# Reshaping a minibinder against a YD repeat-containing protein

A tyrosine near the start of the target chain meets the binder in two ways: its backbone pairs with a binder strand, while its side chain contacts both that strand and a helix. The target is a YD repeat-containing protein from Winogradskyella epiphytica, possibly a single domain of it, and the binder is an 83-residue miniprotein.

Target sequence: MLDRYTATYDGNGNITQLIDEEYINGNWELYGKDVYSYDANNRIIKTEYQIWNGSAWISDGLITYTIDANGNKTLFDRNL

Starting binder: DEYELLFDDAVANADNLLLVINRIIAKHPDARTVRIRVGDSELTITLPKGSDRNAITEAQAQEIVDAWKANGGAPIVLELEPD

Folding the sequences together gives this model.
């Protein structure tokens, strides 16, 4: 199986989106998308996974992190 | 399985590469070997056994970024193999 990942970036150089495409019968076809959100210190606070169903991106999972006063990341919510 | 990673030259760094490669590794819990090719350079990483959180290290990610830059930003190709 051959996949291709293409990234989108914010103004700080952080990846905000990854598109996963599969090479099928001579064509690159959409498969999945990761969407990342960051706090002011460029730490990931949210990750959303999505799957292409042929016509739309459908949510396939969500992870939200809480950053405590010491900078420690704690899992807040997970819908995987 | 084989993955081709396409990065913008201006923003490629070890942290972004670490995020993407470890995302791919998480999709393959049976993987034990990751071969990384960038142009004429190749790196082989053996993943620790017995953990769903198999991952490359930050130092390994920096080594790949260095190879990527040395090869003029050629696409990074990953091959994951079970052992």
């Amino acid at each position: 199986m051959l996949d291709r990942y293409t990234a989108t970036y914010d103004g700080n150089g952080n990846i905000t989106q990854l598109i996963d495409e599969e090479y099928i019968n001579g064509n690159w076809e959409l498969y999945g998308k990761d969407v990342y959100s960051y706090d002011a210190n460029n730490r990931i606070i949210k990750t959303e996974y999505q799957i292409w169903n042929g016509s739309a991106w459908i949510s396939d999972g969500l992870i939200t992190y809480t950053i405590d006063a010491n900078g420690n990341k704690t899992l807040f919510d997970r819908n995987l | 399985d084989e993955y081709e990673l396409l990065f913008d030259d201006a923003v490629a760094n070890a942290d972004n590469l670490l995020l993407v490669i470890n995302r791919i590794i998480a999709k393959h819990p049976d993987a034990r070997t990751v071969r990384i090719r960038v142009g004429d350079s190749e790196l082989t990483i053996t993943l620790p056994k017995g953990s769903d959180r198999n991952a490359i290290t930050e130092a390994q990610a920096q080594e790949i970024v260095d190879a990527w830059k040395a090869n003029g930003g050629a696409p990074i190709v990953l091959e994951l193999e079970p052992d």

That tyrosine is target Tyr5. The binder's first strand runs alongside target Met1 to Tyr5, the following loop meets target Tyr9, and the first helix lies across target Ile15, Leu18, Tyr36 and Ile44. All structures and outcomes here are a structural model's predictions, plausible but untested by experiment. Each round makes replacements in the parent sequence, the best binder so far, and is compared with it.

## Round 1: Y3L and N16L

What happens when leucine replaces both Tyr3 in the binder's strand and Asn16 in its helix?

The pair is predicted to diminish binding greatly. Tyr3 originally rests against target Asp3 and Tyr5, while Asn16 hydrogen-bonds to the backbone of target Gly13 and Ile15. Leucine offers neither a ring nor a side-chain amide, but the variant cannot be placed reliably on the target, so the cause is uncertain.

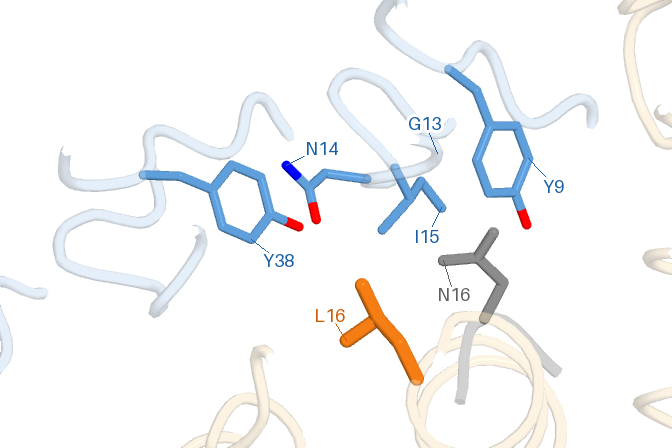
N16L is shown with the old side chain in gray, the new one in orange, and target Tyr9, Gly13, Asn14, Ile15 and Tyr38 in blue. Throughout, dashed lines are the polar contacts of just the one model drawn; the text counts only contacts that most of the models share.

## Round 2: E4I

How does the strand respond to isoleucine in place of Glu4?

Predicted binding is essentially unchanged. Ile4 keeps the backbone hydrogen bonds to target Asp3 and Tyr5 and adds contact with target Leu2 and Arg4. That extra contact is apparently not enough, and the starting binder remains the parent sequence.

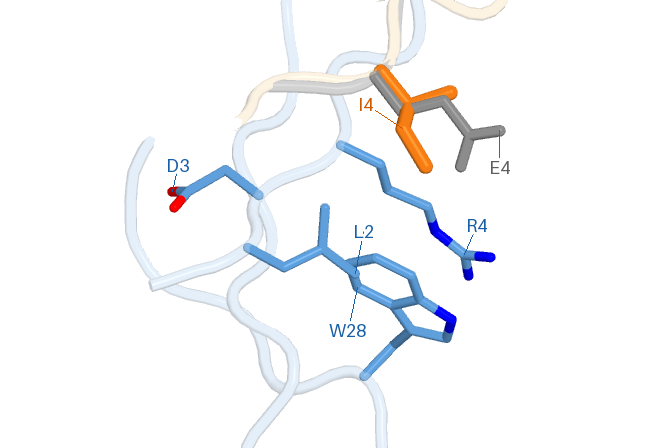
E4I is shown beside target Leu2, Asp3, Arg4 and Trp28.

## Round 3: D8W and L19F

What do aromatic rings at loop position 8 and helix position 19 do?

They are predicted to diminish binding. Asp8 leans on target Tyr9, whereas Trp8 finds no lasting partner. Phe19 meets target Tyr36 and Ile44, as leucine does. Elsewhere, binder Glu2 loses contact with target Leu2, and binder Lys27 loses its salt bridge to target Asp20. The added bulk may disturb the fit, though neither replacement can be singled out.

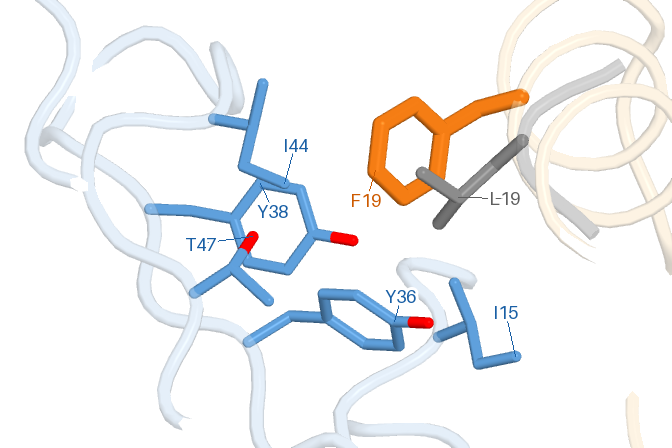
L19F is shown among target Ile15, Tyr36, Tyr38, Ile44 and Thr47.

## Round 4: N16L

How does the helix replacement N16L fare alone?

It is predicted to diminish binding, and again no dependable bound arrangement emerges. Leucine's side chain cannot hydrogen-bond to the backbone of target Gly13 and Ile15, so that loop probably favors a polar partner. The larger loss in round 1 suggests that Y3L adds harm there.

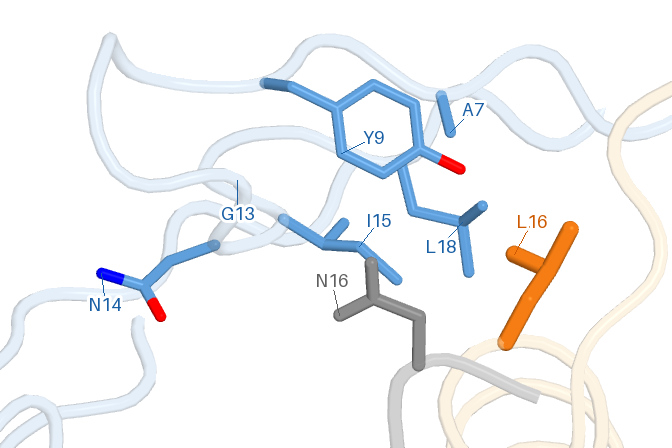
N16L is shown near target Ala7, Tyr9, Gly13, Asn14, Ile15 and Leu18.

## Round 5: D1M, L6W, L19F and I24A

What follows from D1M and L6W in the strand, with L19F and I24A in the helix?

Modelled binding is sharply diminished. In the parent sequence, Asp1 grazes target Met1, Leu6 and Ile24 both engage target Tyr5, and Leu19 sits against target Tyr36 and Ile44. Alanine may leave a gap while the rings crowd their neighbors, but without a trustworthy placement this is conjecture.

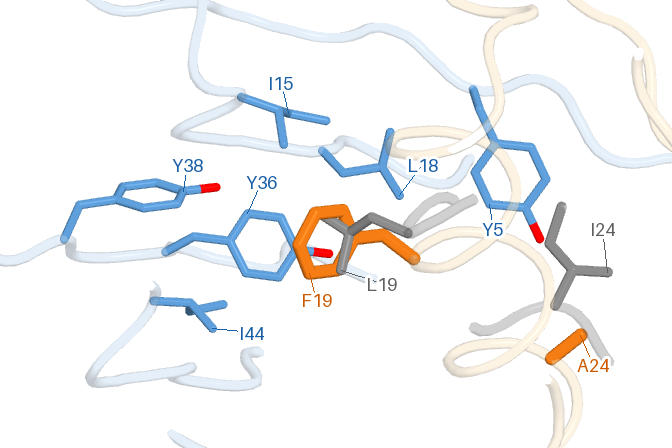
L19F and I24A are shown with target Tyr5, Ile15, Leu18, Tyr36, Tyr38 and Ile44.

## Round 6: E4I and V11K

What if E4I comes with lysine in place of loop residue Val11?

This combination is predicted to boost binding and becomes the parent sequence. Val11 has no stable target contact, but Lys11 reaches target Tyr9 and Gly13, plausibly through its long hydrocarbon stem. Ile4 again meets target Leu2 and Arg4, and binder Leu6 gains contact with target Thr6. Since E4I alone is neutral, lysine probably supplies the gain, by itself or together with isoleucine.

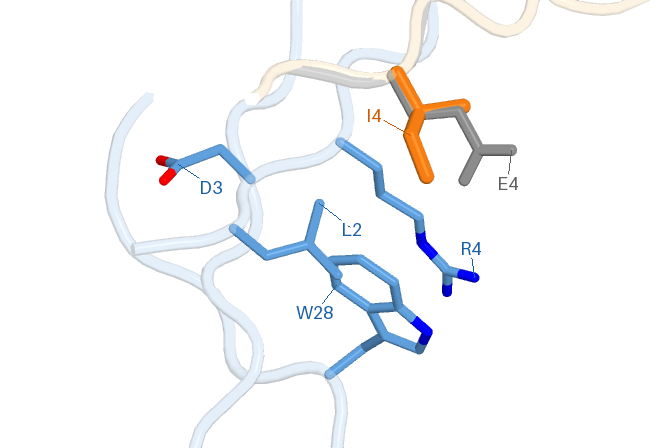
E4I is shown with target Leu2, Asp3, Arg4 and Trp28.

## Round 7: E2K

Does reversing the charge at strand position 2 matter?

Predicted binding holds about level, and the replacement is not kept. Like glutamate, Lys2 lies against target Leu2 and makes backbone hydrogen bonds with target Met1 and Asp3. Neither interaction needs a particular charge, which may explain the tolerance.

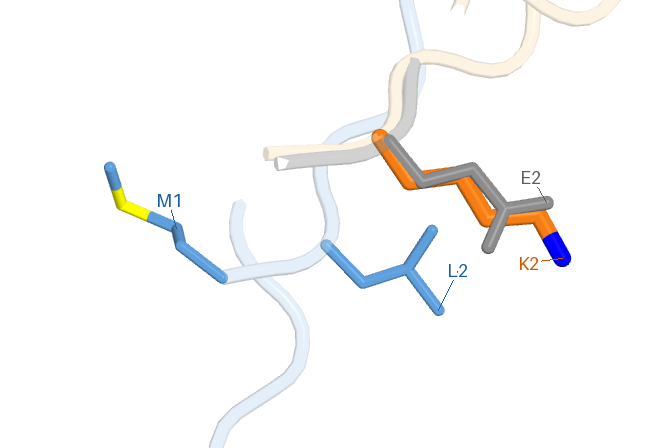
E2K is shown beside target Met1 and Leu2.

## Round 8: E2K and Y3E

How does E2K fare with glutamate replacing the neighboring Tyr3?

Together they are predicted to diminish binding severely. Tyrosine's contacts with target Asp3 and Tyr5 give way to a negative charge close to that same aspartate. Lys2 retains only its backbone bond to target Met1, and binder Leu6, Asp8 and Lys11 also lose interactions. With E2K neutral alone, Y3E is the likely cause, through repulsion and loss of the ring.

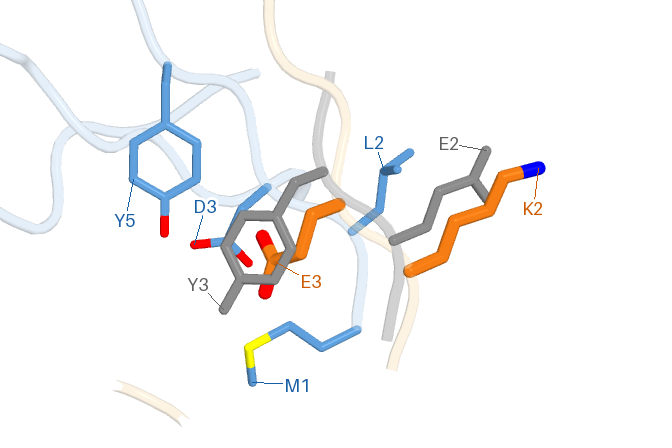
E2K and Y3E are shown with target Met1, Leu2, Asp3 and Tyr5.

## Round 9: Y3F, D8A, K11Q and N16Q

What comes of Y3F in the strand, D8A and K11Q in the loop, and N16Q in the helix?

Expected binding diminishes greatly, and the binder shifts. Phe3 takes over Glu2's backbone bonds to target Met1 and Asp3, suggesting that the strand slips by a residue. Ala8 and Gln11 let go of target Tyr9. Gln16 now touches that ring and still bonds to target Gly13, but leaves target Ile15. No single replacement can be blamed.

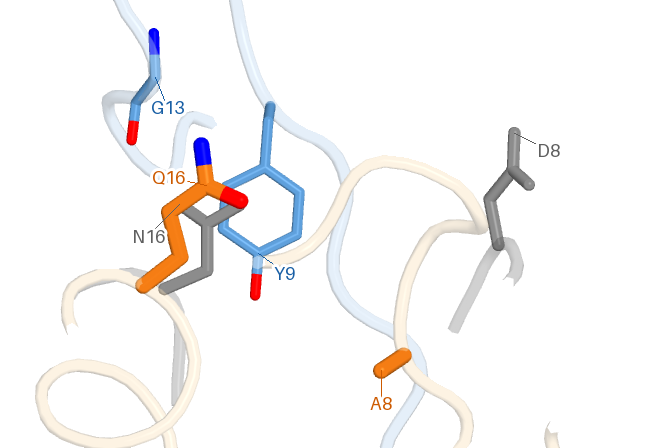
N16Q and D8A are shown near target Tyr9 and Gly13, with the old binder laid onto the new pose.

## Round 10: E2D

What does shortening the strand's Glu2 to aspartate do?

The replacement is predicted to diminish binding. Backbone bonds to target Met1 and Asp3 survive, but contact with target Leu2 disappears, and binder Leu6 parts from target Thr6. Because glutamate and lysine both reach that leucine, length seems to matter more than charge here.

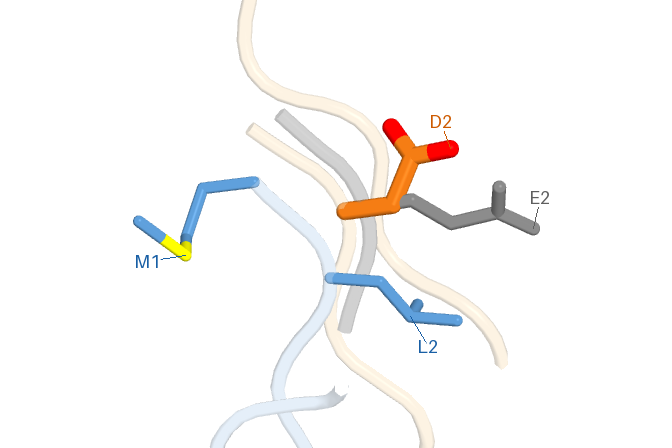
E2D is shown next to target Met1 and Leu2.

## Round 11: E2K, I4T, L6I and A10S

How do the strand replacements E2K, I4T and L6I combine with A10S in the loop?

Predicted binding diminishes. The strand pairing holds, but the smaller, more polar Thr4 loses target Leu2 and Arg4, while Ile6 touches target Arg4 instead of Thr6. Lys2 keeps glutamate's contacts, Ser10 stays unengaged, and binder Arg23 settles against target Asp34. Poorer nonpolar contact along the strand is one possible explanation.

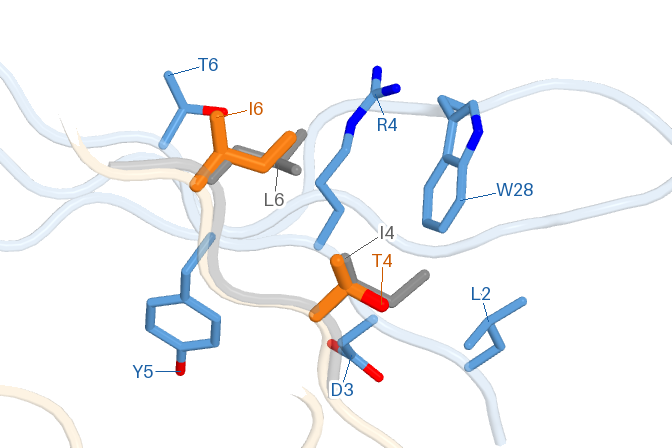
I4T and L6I are shown along target Leu2, Asp3, Arg4, Tyr5, Thr6 and Trp28.

## Round 12: V20D

What happens when charged aspartate replaces Val20 in the helix?

Little change in binding is predicted, and the parent sequence stays. Val20 rests on target Leu18, whereas the new aspartate has no consistent partner. The binder also sits differently on the target, so this result does not show that the original arrangement tolerates a charge there.

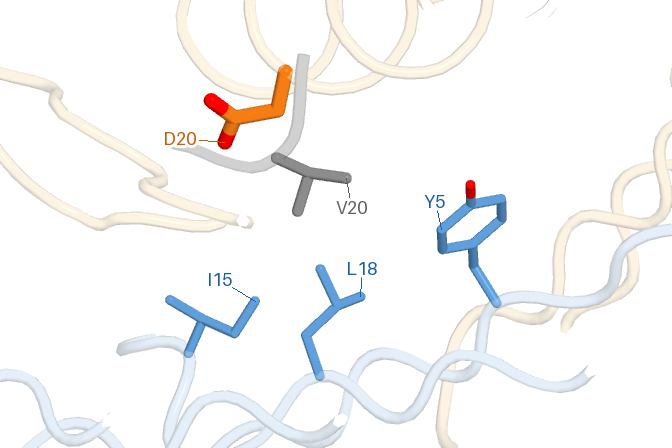
V20D is shown near target Tyr5, Ile15 and Leu18.

## Round 13: I4M and V20T

What about methionine at strand position 4 and threonine at helix position 20?

These are predicted to diminish binding steeply. Met4 keeps its backbone bonds but trades target Leu2 and Arg4 for Trp28. Thr20 leaves target Leu18 and hydrogen-bonds to target Tyr9, which gains contact with binder Asn16 but loses binder Asp8. Binder Leu6 also moves from target Thr6 to Arg4. The new contacts seem poor substitutes, though the replacements' effects cannot be separated.

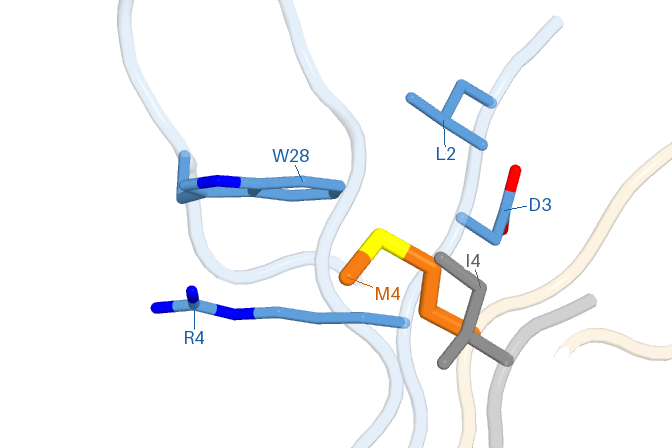
I4M is shown among target Leu2, Asp3, Arg4 and Trp28.

## Round 14: D1S, E2K, L17V and I25L

What results from D1S and E2K at the strand's tip, with L17V and I25L in the helix?

The set is predicted to boost binding, and all four are carried forward. Their own contacts do not explain why: Ser1 still only brushes target Met1, Lys2 behaves like glutamate, and positions 17 and 25 remain unengaged.

Elsewhere, binder Ile4 gains contact with target Trp28, binder Leu19 with target Ile15, and binder Arg23 with target Asp34, while binder Asn16 loses its hydrogen bond to target Ile15. The replacements may act indirectly by adjusting how strand and helix sit.

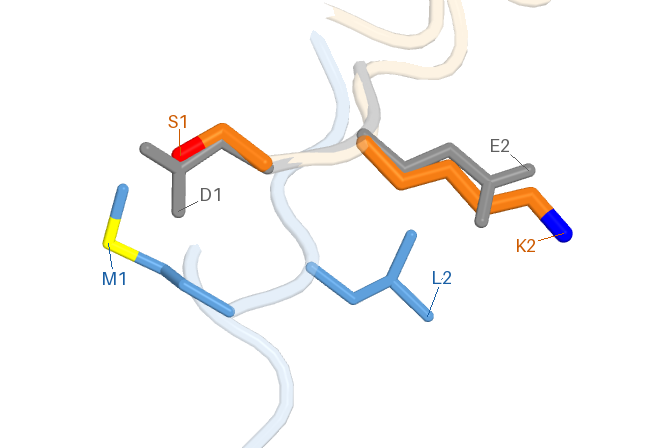
E2K and D1S are shown beside target Met1 and Leu2.

## Round 15: L5V

How does trimming the strand's Leu5 to valine turn out?

A boost in binding is predicted, and Val5 joins the parent sequence. Leucine presses against target Tyr5 while valine hardly reaches it, so the contacts do not account for the gain. Valine branches close to the backbone and generally favors strands, so it may steady the pairing segment.

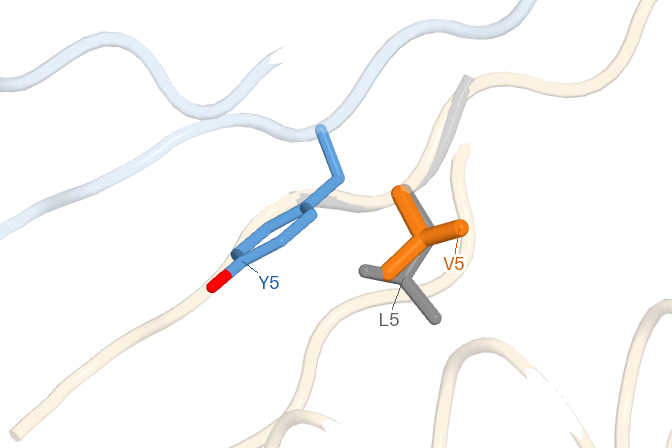
L5V is shown next to target Tyr5.

## Round 16: Y3W, D8A, K27V and H28I

What is the effect of Y3W in the strand, K27V in the helix, and D8A and H28I in loops?

The combination is predicted to diminish binding greatly and is dropped. Trp3 keeps tyrosine's contacts with target Met1, Asp3 and Tyr5. Ala8 retains the backbone hydrogen bond to target Tyr9 but no longer nestles against it. Val27 gives up lysine's hydrogen bond to target Tyr5 and salt bridge to target Asp20, and Ile28 loses a faint touch on target Met1. Binder Leu6 and Lys11 also shed contacts. Losing Lys27's polar links plausibly contributes, but no round isolates it.

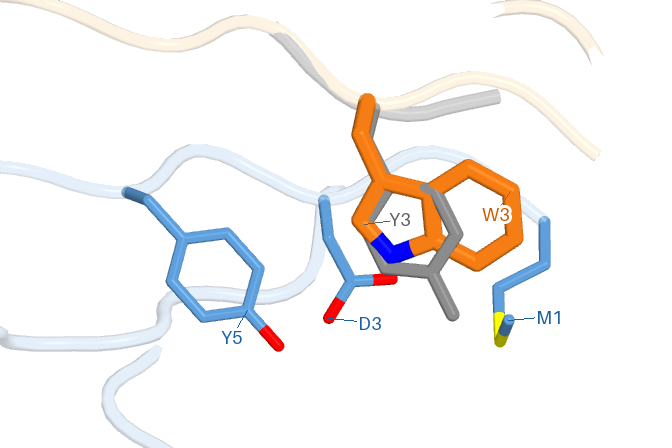
Y3W is shown with target Met1, Asp3 and Tyr5.

## The resulting binder

The best design comes from round 15 and carries D1S, E2K, E4I, L5V, V11K, L17V and I25L. Together they are predicted to boost binding greatly over the start, with a confidently modelled interface.

Final binder: SKYIVLFDDAKANADNVLLVINRILAKHPDARTVRIRVGDSELTITLPKGSDRNAITEAQAQEIVDAWKANGGAPIVLELEPD

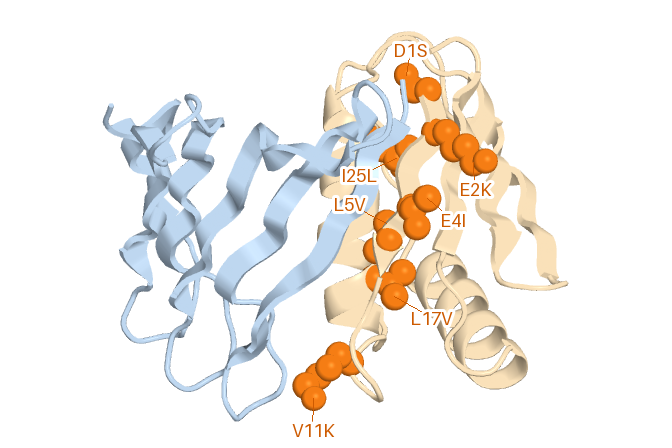
The whole final complex is shown with the target in pale blue, the binder in pale orange, and side chains that differ from the start as orange spheres.

## What this target wants from a binder

The predictions favor a strand whose positions 2, 4 and 6 pair with the backbone of target Met1, Asp3 and Tyr5. Position 2 suits a long side chain of either charge that reaches target Leu2. Tyrosine suits position 3, isoleucine at 4 covers target Leu2 and Trp28, valine is preferred to leucine at 5, and leucine at 6 meets target Arg4 and Thr6.

Beyond the strand, the favored design holds target Tyr9 with Asp8 and Lys11, and the backbone of target Gly13 with Asn16's amide. Its helix presents aliphatic Leu19, Val20 and Ile24 to the target's nonpolar and aromatic surface, while Arg23 and Lys27 form salt bridges with target Asp34 and Asp20, respectively. Support for these last five positions comes mainly from modelled contacts.

The predictions argue most directly against aspartate at binder position 2, glutamate or leucine at 3, and leucine at 16. Larger rings at 6, 8 and 19, and removal of Asp8 or Lys27, also warrant caution, although they appear only in combinations.